The target is mouse interleukin-4: HIHGCDKNHLREIIGILNEVTGEGTPCTEMDVPNVLTATKNTTESELVCRASKVLRIFYLKHGKTPCLKKNSSVLMELQRLFRAFRCLDSSISCTMNESKSTSLKDFLESLKSIMQMDYS

The starting antibody Fv, numbered sequentially along each chain: VH: QVQLVQSGAEVKKPGASVKVSCKASGYNLLASRINWVRQATGQGLEWMGWMNPESGRTGYAQKFQGRVTMTRNTSISTAYMELSSLRSEDTAVYYCARQPFGTPGSSGPAMDVWGQGTTVTVSS VL: QSVLTQPPSVSAAPGQKVTISCSGSSSNIGRFYVYWYQQLPGTAPKLLIYSDSNRASGIPDRFSGSKSGTSATLGITGLQTGDEADYYCGTLDSSLGYADVFGGGTKLTVL

Structure prediction before any mutation:
Amino acid sequence: HIHGCDKNHLREIIGILNEVTGEGTPCTEMDVPNVLTATKNTTESELVCRASKVLRIFYLKHGKTPCLKKNSSVLMELQRLFRAFRCLDSSISCTMNESKSTSLKDFLESLKSIMQMDYS
Amino acid sequence: QVQLVQSGAEVKKPGASVKVSCKASGYNLLASRINWVRQATGQGLEWMGWMNPESGRTGYAQKFQGRVTMTRNTSISTAYMELSSLRSEDTAVYYCARQPFGTPGSSGPAMDVWGQGTTVTVSS
Amino acid sequence: QSVLTQPPSVSAAPGQKVTISCSGSSSNIGRFYVYWYQQLPGTAPKLLIYSDSNRASGIPDRFSGSKSGTSATLGITGLQTGDEADYYCGTLDSSLGYADVFGGGTKLTVL
Repeated sequence: HIHGCDKNHLREIIGILNEVTGEGTPCTEMDVPNVLTATKNTTESELVCRASKVLRIFYLKHGKTPCLKKNSSVLMELQRLFRAFRCLDSSISCTMNESKSTSLKDFLESLKSIMQMDYS
Repeated sequence: QVQLVQSGAEVKKPGASVKVSCKASGYNLLASRINWVRQATGQGLEWMGWMNPESGRTGYAQKFQGRVTMTRNTSISTAYMELSSLRSEDTAVYYCARQPFGTPGSSGPAMDVWGQGTTVTVSS
Repeated sequence: QSVLTQPPSVSAAPGQKVTISCSGSSSNIGRFYVYWYQQLPGTAPKLLIYSDSNRASGIPDRFSGSKSGTSATLGITGLQTGDEADYYCGTLDSSLGYADVFGGGTKLTVL
């Protein structure tokens, strides 16, 4: 086992991802580190650790952009996603990829794909 | 260089089990899910399930729940699919296919490398 | 029986264009990326298109993919006899517990 999530935790994470990747969700064009699409030999636990570090951004001052402050329901869902994600982040240290940025939308879609493959 | 090499053809009687192996080389087995897909003669592709070699977690198609077990031995970079209670309609070519966790661009993972297939014949 | 519907066969002359459709629903194509696979006779499937429209490594640009709503399309231009194969679309389906599903396949004949 690489994480302490049960099926209910995974279901909640996927539910939040479905909501925040829904068509027309505001504020998802902001840049985030491109940590999920740049590597092809990385294990799932490394990707989960990187994703957790990106999601932590939404608790930081600079991660609460003017768009997100105006659209507080989206910010709250992103913060809820990070809290739900804690069962996956077992305090394993990981090295952030220093590659380029991607959009939040693309990051969340990639994360949804990864998490959906683990659900069942 | 990335390659999945499967075990050889099998002939089985109804009610028996078969275990097909899928050896990965040229990449880290732990960096992908392994999917199993079968194809009966003249028929389409049928997804059976996935297995994550790092965690051992699996997701099986409902049709195969209770009859399929997907496992691995990471020390020899090999994935396995075992199908029990075989019937004549289980006669098919069985493929393994890797599905990397990392995604190119904004896309989800794809089954980008397939094994050569293992023919399983269930004779009545 | 597949939740993804493909025509059973299509044909066209060498040099011409063909399209292969894949019709699904909001629980699959409408939510998830579509992949296309080519299967030459007697061989394993080969990834052609990933994530709706991106060509896999080594796939020539005469192969293209697109998606609109709950339908996806594989386009092949400049048809060659070596393109005779079965073609499958694939995606996830949320109503089936996020199972992978394949279309029934389309046999392409180059006349």

All structures and binding changes here are computed predictions, not measurements.

## Mutant 1

Problem: How do VH Glu54Trp and VH Gly105Gln together affect the starting design?

Solution: Predicted binding is weaker, so the starting design remains the running best. In CDR-H2, VH Glu54 hydrogen-bonds to target Ser45 and the backbone of target Glu44, despite the latter's like charge. In CDR-H3, VH Gly105 grazes target Thr37 and Ser110. The mutant cannot be placed reliably on the target. Lost hydrogen bonds or added bulk could be responsible, but neither mutation is tested alone.

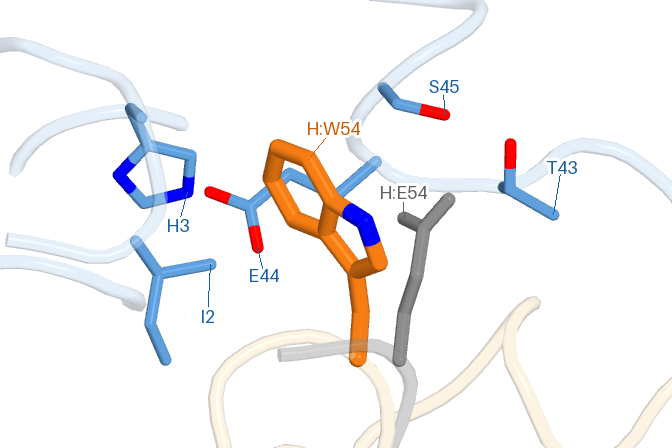
VH Glu54Trp near target Thr43, Glu44 and Ser45, with the old side chain gray, the new one orange and target residues blue. Each close-up shows one of several predicted models, with close polar atoms joined by dashes; the discussion ignores those that don't recur across predictions.

## Mutant 2

Problem: What does VL Leu92Asn do in CDR-L3?

Solution: Predicted binding is about the same, and leucine stays. A glancing contact with target Gln116 becomes one with target Met117. CDR-H3 gains contacts with target Thr37, Glu109 and Ser110, while VH Gln99 loses its packing against target Met117. These changes may offset one another.

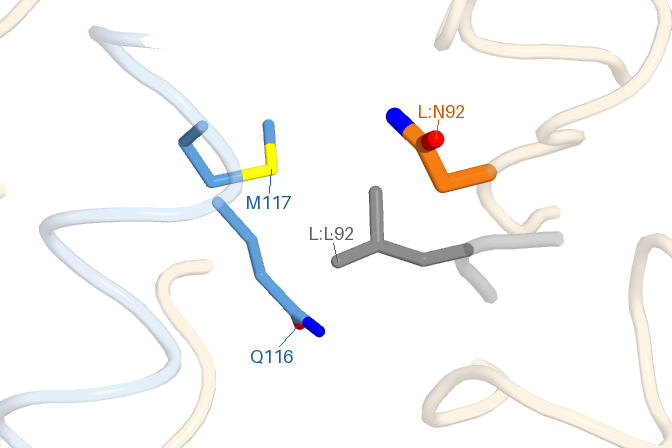
VL Leu92Asn beside target Gln116 and Met117.

## Mutant 3

Problem: VH Ser106Tyr puts an aromatic ring in CDR-H3. What follows?

Solution: Predicted binding hardly changes, and the mutation is not kept. Neither side chain makes a lasting target contact. The binder shifts, bringing VH Arg98 and Pro100 against target Lys40 but giving up some contacts with target Met117. The ring seems to be tolerated without finding a partner.

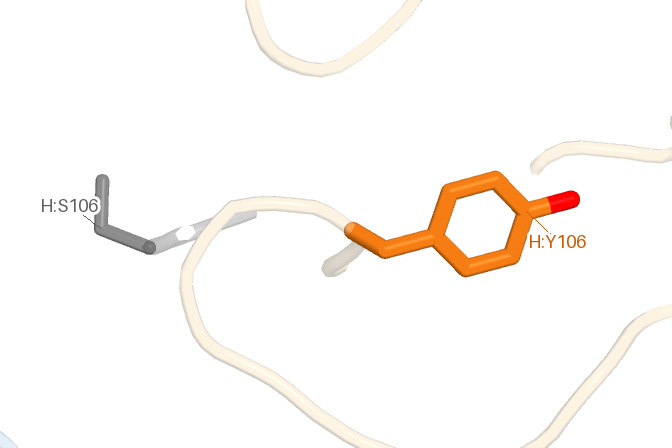
VH Ser106Tyr, with the old binder overlaid on the new pose and no target residue near enough to draw.

## Mutant 4

Problem: What comes of pairing VH Ser55Leu with VL Tyr98Gln?

Solution: The pair weakens predicted binding and is dropped. In the running best, VH Ser55 in CDR-H2 only brushes target Ile2, whereas VL Tyr98 in CDR-L3 rests against target Gln116 and Tyr119. Losing that aromatic packing is a plausible cause, although the mutant's placement is uncertain and the leucine may contribute.

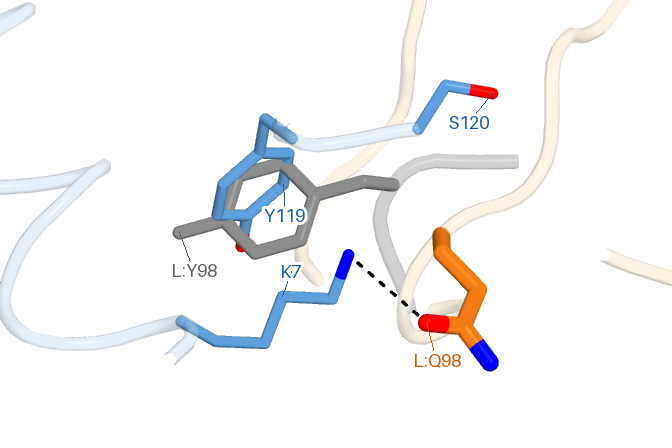
VL Tyr98Gln near target Lys7, Tyr119 and Ser120, with the old binder overlaid on the new pose.

## Mutant 5

Problem: How does the design respond to VH Trp50Phe and VH Arg57Asn, both in CDR-H2?

Solution: Predicted binding is weaker, and neither is kept. VH Trp50 lies against target Met117 and Asp118, and VH Arg57 hydrogen-bonds to that aspartate's backbone. The smaller replacements may fall short of this helix, but there is no dependable model of their contacts.

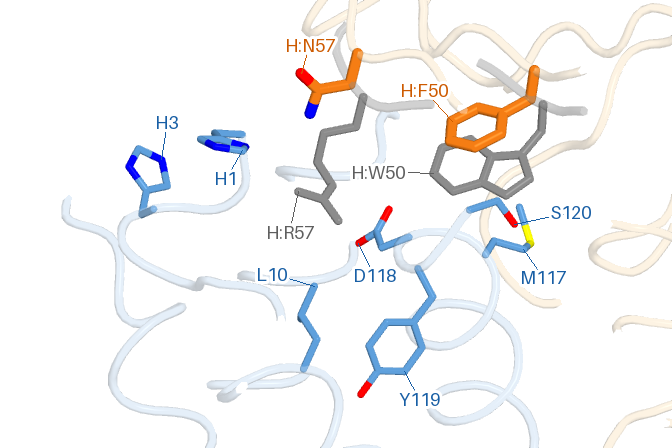
VH Trp50Phe and Arg57Asn, with target residues including Met117, Asp118, Tyr119 and Ser120.

## Mutant 6

Problem: What is the effect of VH Phe101Lys in CDR-H3?

Solution: It weakens predicted binding, so phenylalanine stays. The ring sits against target Glu44 and Leu47. Lysine could in principle pair with the glutamate, yet the mutant finds no convincing binding arrangement. This suggests that the ring's packing matters more here than an opposite charge.

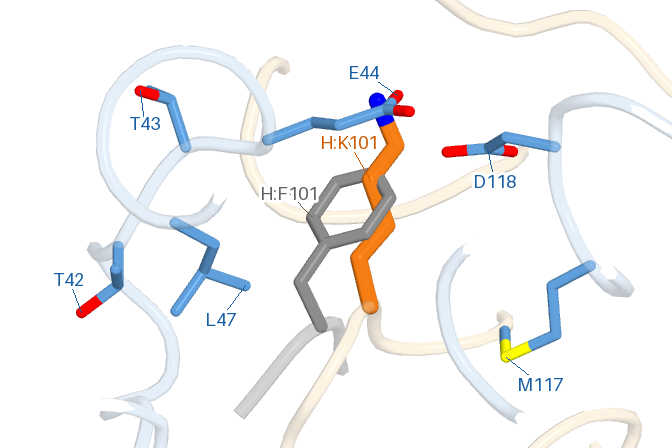
VH Phe101Lys near target Thr43, Glu44 and Leu47.

## Mutant 7

Problem: How do VH Tyr27Ser and VH Trp50Val fare together?

Solution: Binding is predicted to be weaker, and both are discarded. VH Tyr27 in CDR-H1 only skims target Asn41, while VH Trp50 covers target Met117 and Asp118. A small valine probably cannot replace that broad ring, though the new contacts are unresolved and the two effects cannot be separated.

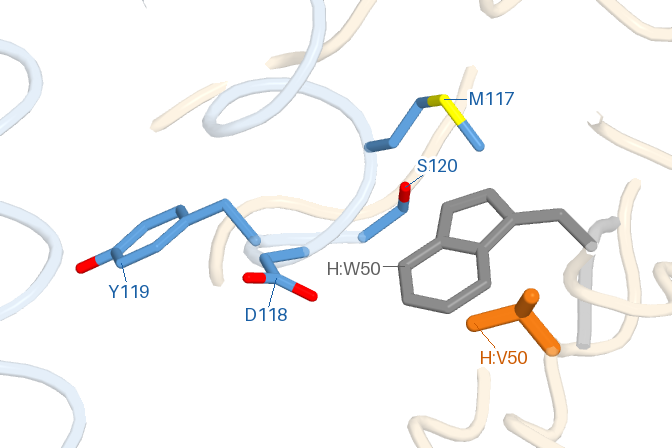
VH Trp50Val beside target Met117, Asp118, Tyr119 and Ser120.

## Mutant 8

Problem: What happens with VH Pro109Tyr in CDR-H3?

Solution: Predicted binding is stronger, and this mutant becomes the running best. Proline lightly touches target Ser113, and tyrosine has no consistent target partner, so the contacts do not explain the gain. Removing proline's backbone constraint may let the loop settle more favorably.

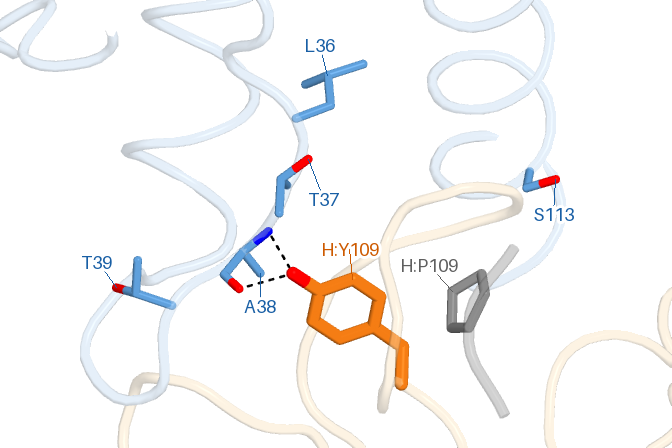
VH Pro109Tyr, with target Leu36 through Thr39 and Ser113.

## Mutant 9

Problem: What do VH Thr103Trp and VH Gly105Pro, both in CDR-H3, do to the running best?

Solution: Predicted binding is far weaker, and the pair is rejected. Beforehand, VH Thr103 hydrogen-bonds to target Ser110 and VH Gly105 grazes target Thr37; afterward, the binder has no reliable placement. Tryptophan replaces a small hydroxyl-bearing side chain, and proline restricts a flexible backbone. Either could spoil the loop's fit.

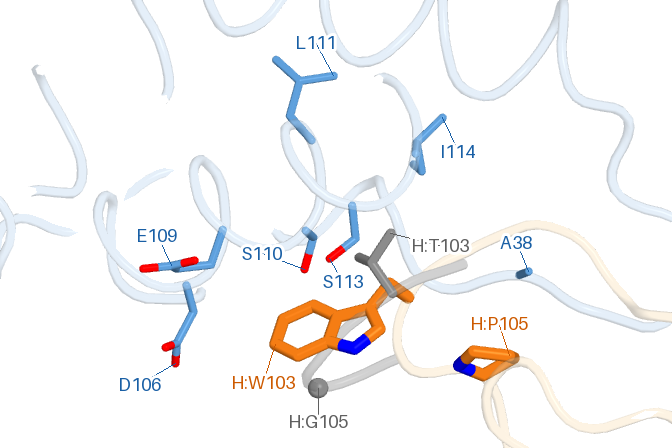
VH Thr103Trp and Gly105Pro near target Ala38, Glu109, Ser110 and Ser113.

## Mutant 10

Problem: VH Phe101Ile exchanges one hydrophobic side chain for another. What is the result?

Solution: The mutation makes predicted binding far weaker and is dropped. In the running best, the ring lies against target Thr43, Glu44 and Leu47, while the isoleucine mutant's contacts cannot be assigned with confidence. Together with the lysine result, this suggests a need for a flat aromatic surface that hydrophobicity alone does not meet.

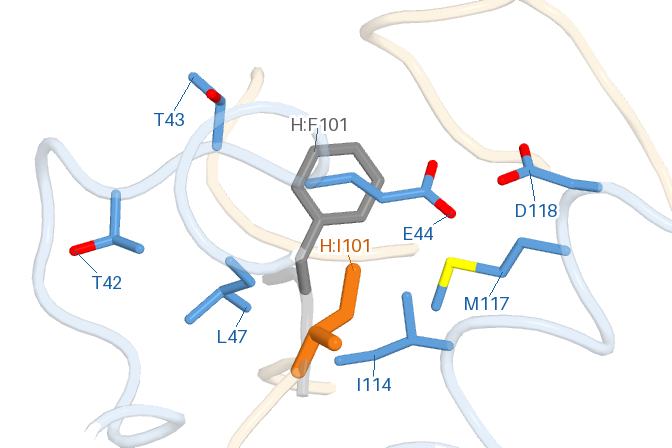
VH Phe101Ile among target Thr43, Glu44, Leu47 and Met117.

## Mutant 11

Problem: How does combining VH Tyr109Asn with VL Phe32Ser turn out?

Solution: Binding is predicted to be stronger, and both mutations enter the running best. Where tyrosine has no steady partner, VH Asn109 hydrogen-bonds to target Ser113 and packs against target Met117. In CDR-L1, VL Ser32 turns a faint contact with target Gln116 into a hydrogen bond.

Elsewhere, VH Tyr27 and Asn28 engage target Lys40 and VH Trp50 bonds to target Ser120, while VH Arg57 loses its bond to target Asp118. Small polar groups appear to suit this helix's serine and glutamine, but neither mutation can be credited alone.

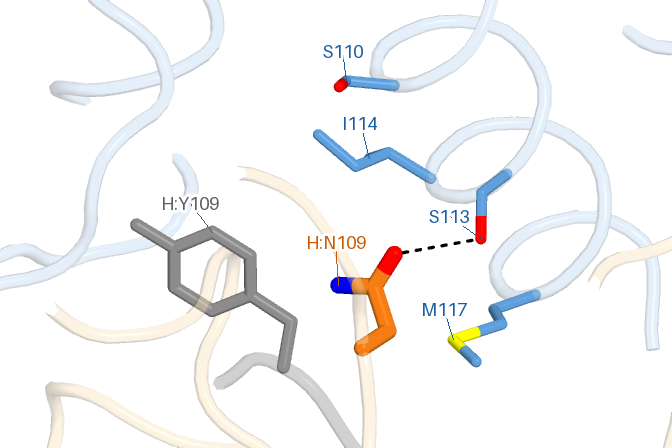
VH Tyr109Asn near target Ser113 and Met117, with the old binder overlaid on the new pose.

## Mutant 12

Problem: What follows from VH Ser106Pro together with VH Asn109Gly?

Solution: Predicted binding is slightly stronger, making this the running best. VH position 106 has no lasting target contact before or after. VH Gly109 gives up the hydrogen bond to target Ser113 and only brushes target Met117, so contacts do not account for the gain. Stiffening one part of CDR-H3 while loosening another may favor its bound shape.

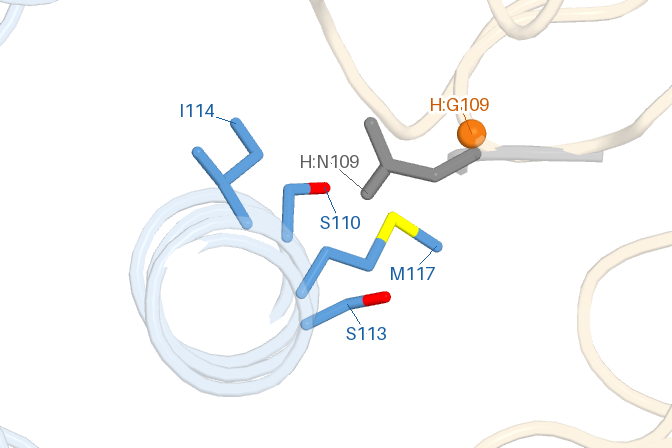
VH Asn109Gly beside target Ser110, Ser113, Ile114 and Met117.

## Mutant 13

Problem: How does VL Ser32Leu compare with the running best?

Solution: Its predicted binding is weaker, so serine stays. Leucine's side chain cannot make serine's hydrogen bond to target Gln116 and finds no stable contact instead. CDR-H1 also loses contacts with target Lys40 and Asn41. Gains elsewhere, including a salt bridge from VH Arg57 to target Glu44, apparently do not compensate.

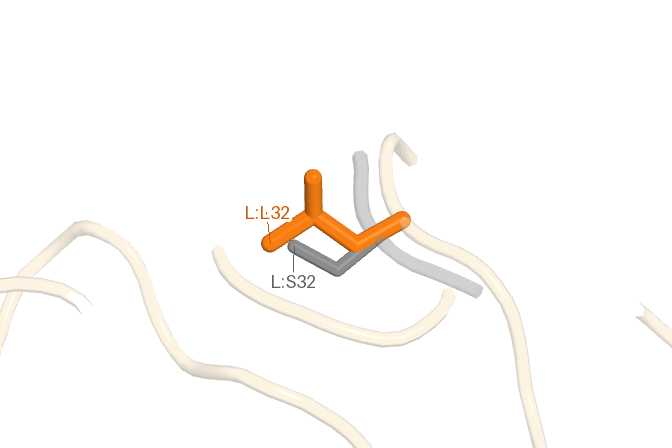
VL Ser32Leu, with the old binder overlaid on the new pose and no target residue close enough to show.

## Mutant 14

Problem: What does VH Thr103Pro do?

Solution: It weakens predicted binding and is not kept. Threonine makes a backbone-to-backbone hydrogen bond with target Leu36. Proline, which has no backbone NH, instead bonds through its backbone to target Ser110 and rests against target Ser113. VH Arg33 also trades its salt bridge with target Asp118 for hydrogen bonds to target Met117 and Ser120. The original interactions seem to be worth more than their replacements.

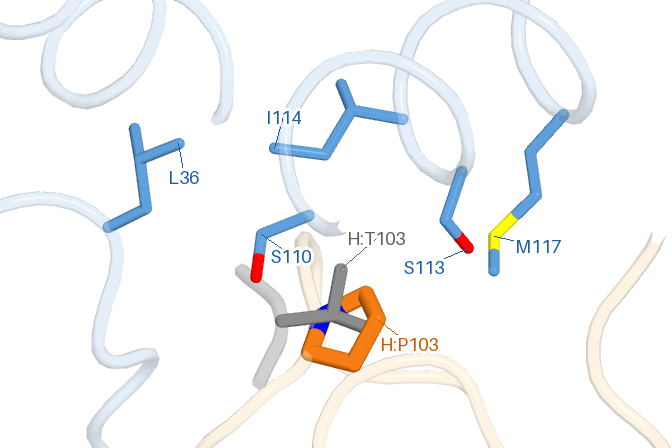
VH Thr103Pro near target Leu36, Ser110 and Ser113.

## Mutant 15

Problem: How does VH Trp50Tyr fare?

Solution: Predicted binding is weaker, and tryptophan is retained. Tyrosine preserves the hydrogen bond to target Ser120 but not the packing against it. Despite some gains elsewhere, VH Glu54 also loses contacts with target Thr43 and Glu44. A preference for the larger ring would fit this result and those of the paired phenylalanine and valine mutants.

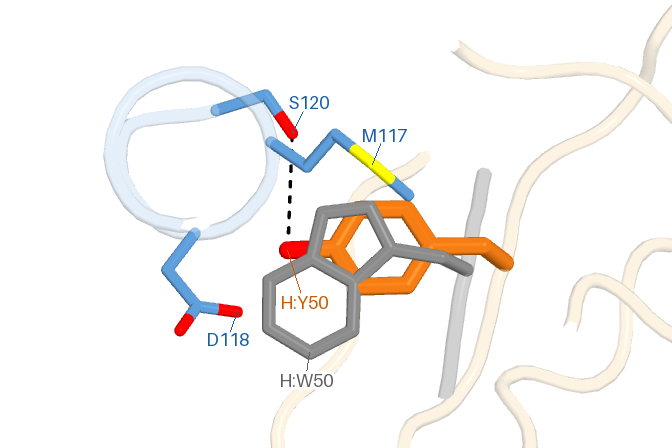
VH Trp50Tyr beside target Met117, Asp118 and Ser120.

## Mutant 16

Problem: VL Arg31Gln removes a positive charge from CDR-L1. What is the effect?

Solution: Predicted binding is essentially unchanged, and the running best keeps arginine. Both residues hydrogen-bond to target Gln116 through their own backbone, which probably explains why the swap matters little. Meanwhile, CDR-H3 loses a bond to target Leu36 and gains one to target Ser113.

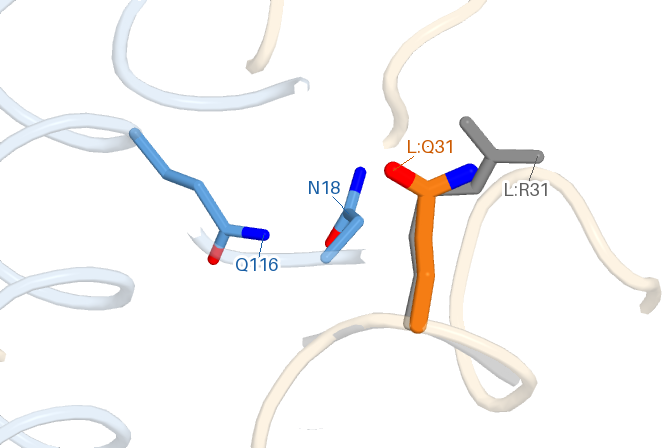
VL Arg31Gln near target Asn18 and Gln116.

## The final design

The overall best is mutant 12: VH: QVQLVQSGAEVKKPGASVKVSCKASGYNLLASRINWVRQATGQGLEWMGWMNPESGRTGYAQKFQGRVTMTRNTSISTAYMELSSLRSEDTAVYYCARQPFGTPGPSGGAMDVWGQGTTVTVSS VL: QSVLTQPPSVSAAPGQKVTISCSGSSSNIGRSYVYWYQQLPGTAPKLLIYSDSNRASGIPDRFSGSKSGTSATLGITGLQTGDEADYYCGTLDSSLGYADVFGGGTKLTVL

It differs from the start by VH Ser106Pro, VH Pro109Gly and VL Phe32Ser. Its predicted binding is far stronger than the starting design's, with moderate confidence in the modelled interface.

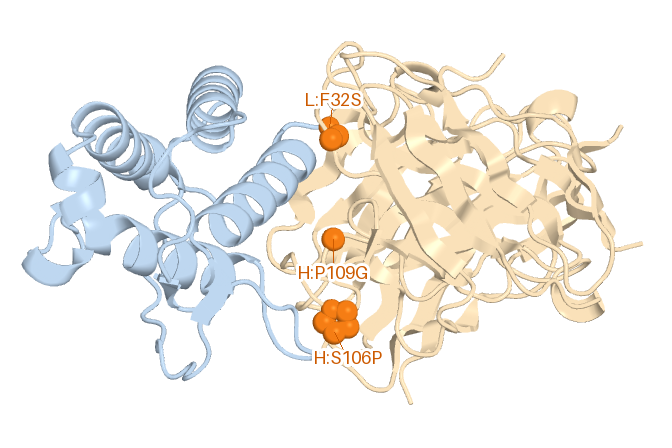
The final complex, with the target pale blue, the binder pale orange and side chains that differ from the start as orange spheres.

## What this target wants

The predictions favor a binder that spans two target regions: the stretch from Leu36 to Ser45, and the C-terminal helix and tail from Glu109 to Ser120.

On the first, they favor an aromatic ring at VH 101 against target Thr43 and Glu44, and threonine at VH 103, whose backbone pairs with target Leu36. VH Tyr27, Asn28 and Ala31 cover target Lys40 through Thr42, while polar VH Asn52 and Glu54 supply hydrogen bonds around target Glu44 and Ser45.

On the second, they favor tryptophan at VH 50 against target Ser120 and a small hydrogen-bonding side chain at VL 32 for target Gln116. VH Arg33 provides a positive partner for target Asp118, and VL Tyr98 lays its ring against target Ile14, Gln116 and Tyr119. CDR-H3 shape also seems to count, with replacements for proline at VH 109 favored even when they make little contact.

The predictions argue against lysine or isoleucine at VH 101, smaller side chains at VH 50, proline at VH 103 and bulky hydrophobic residues at VL 32. On the evidence of paired mutations only, they also discourage tryptophan at VH 54 or 103 and the loss of VH Gly105 or VL Tyr98.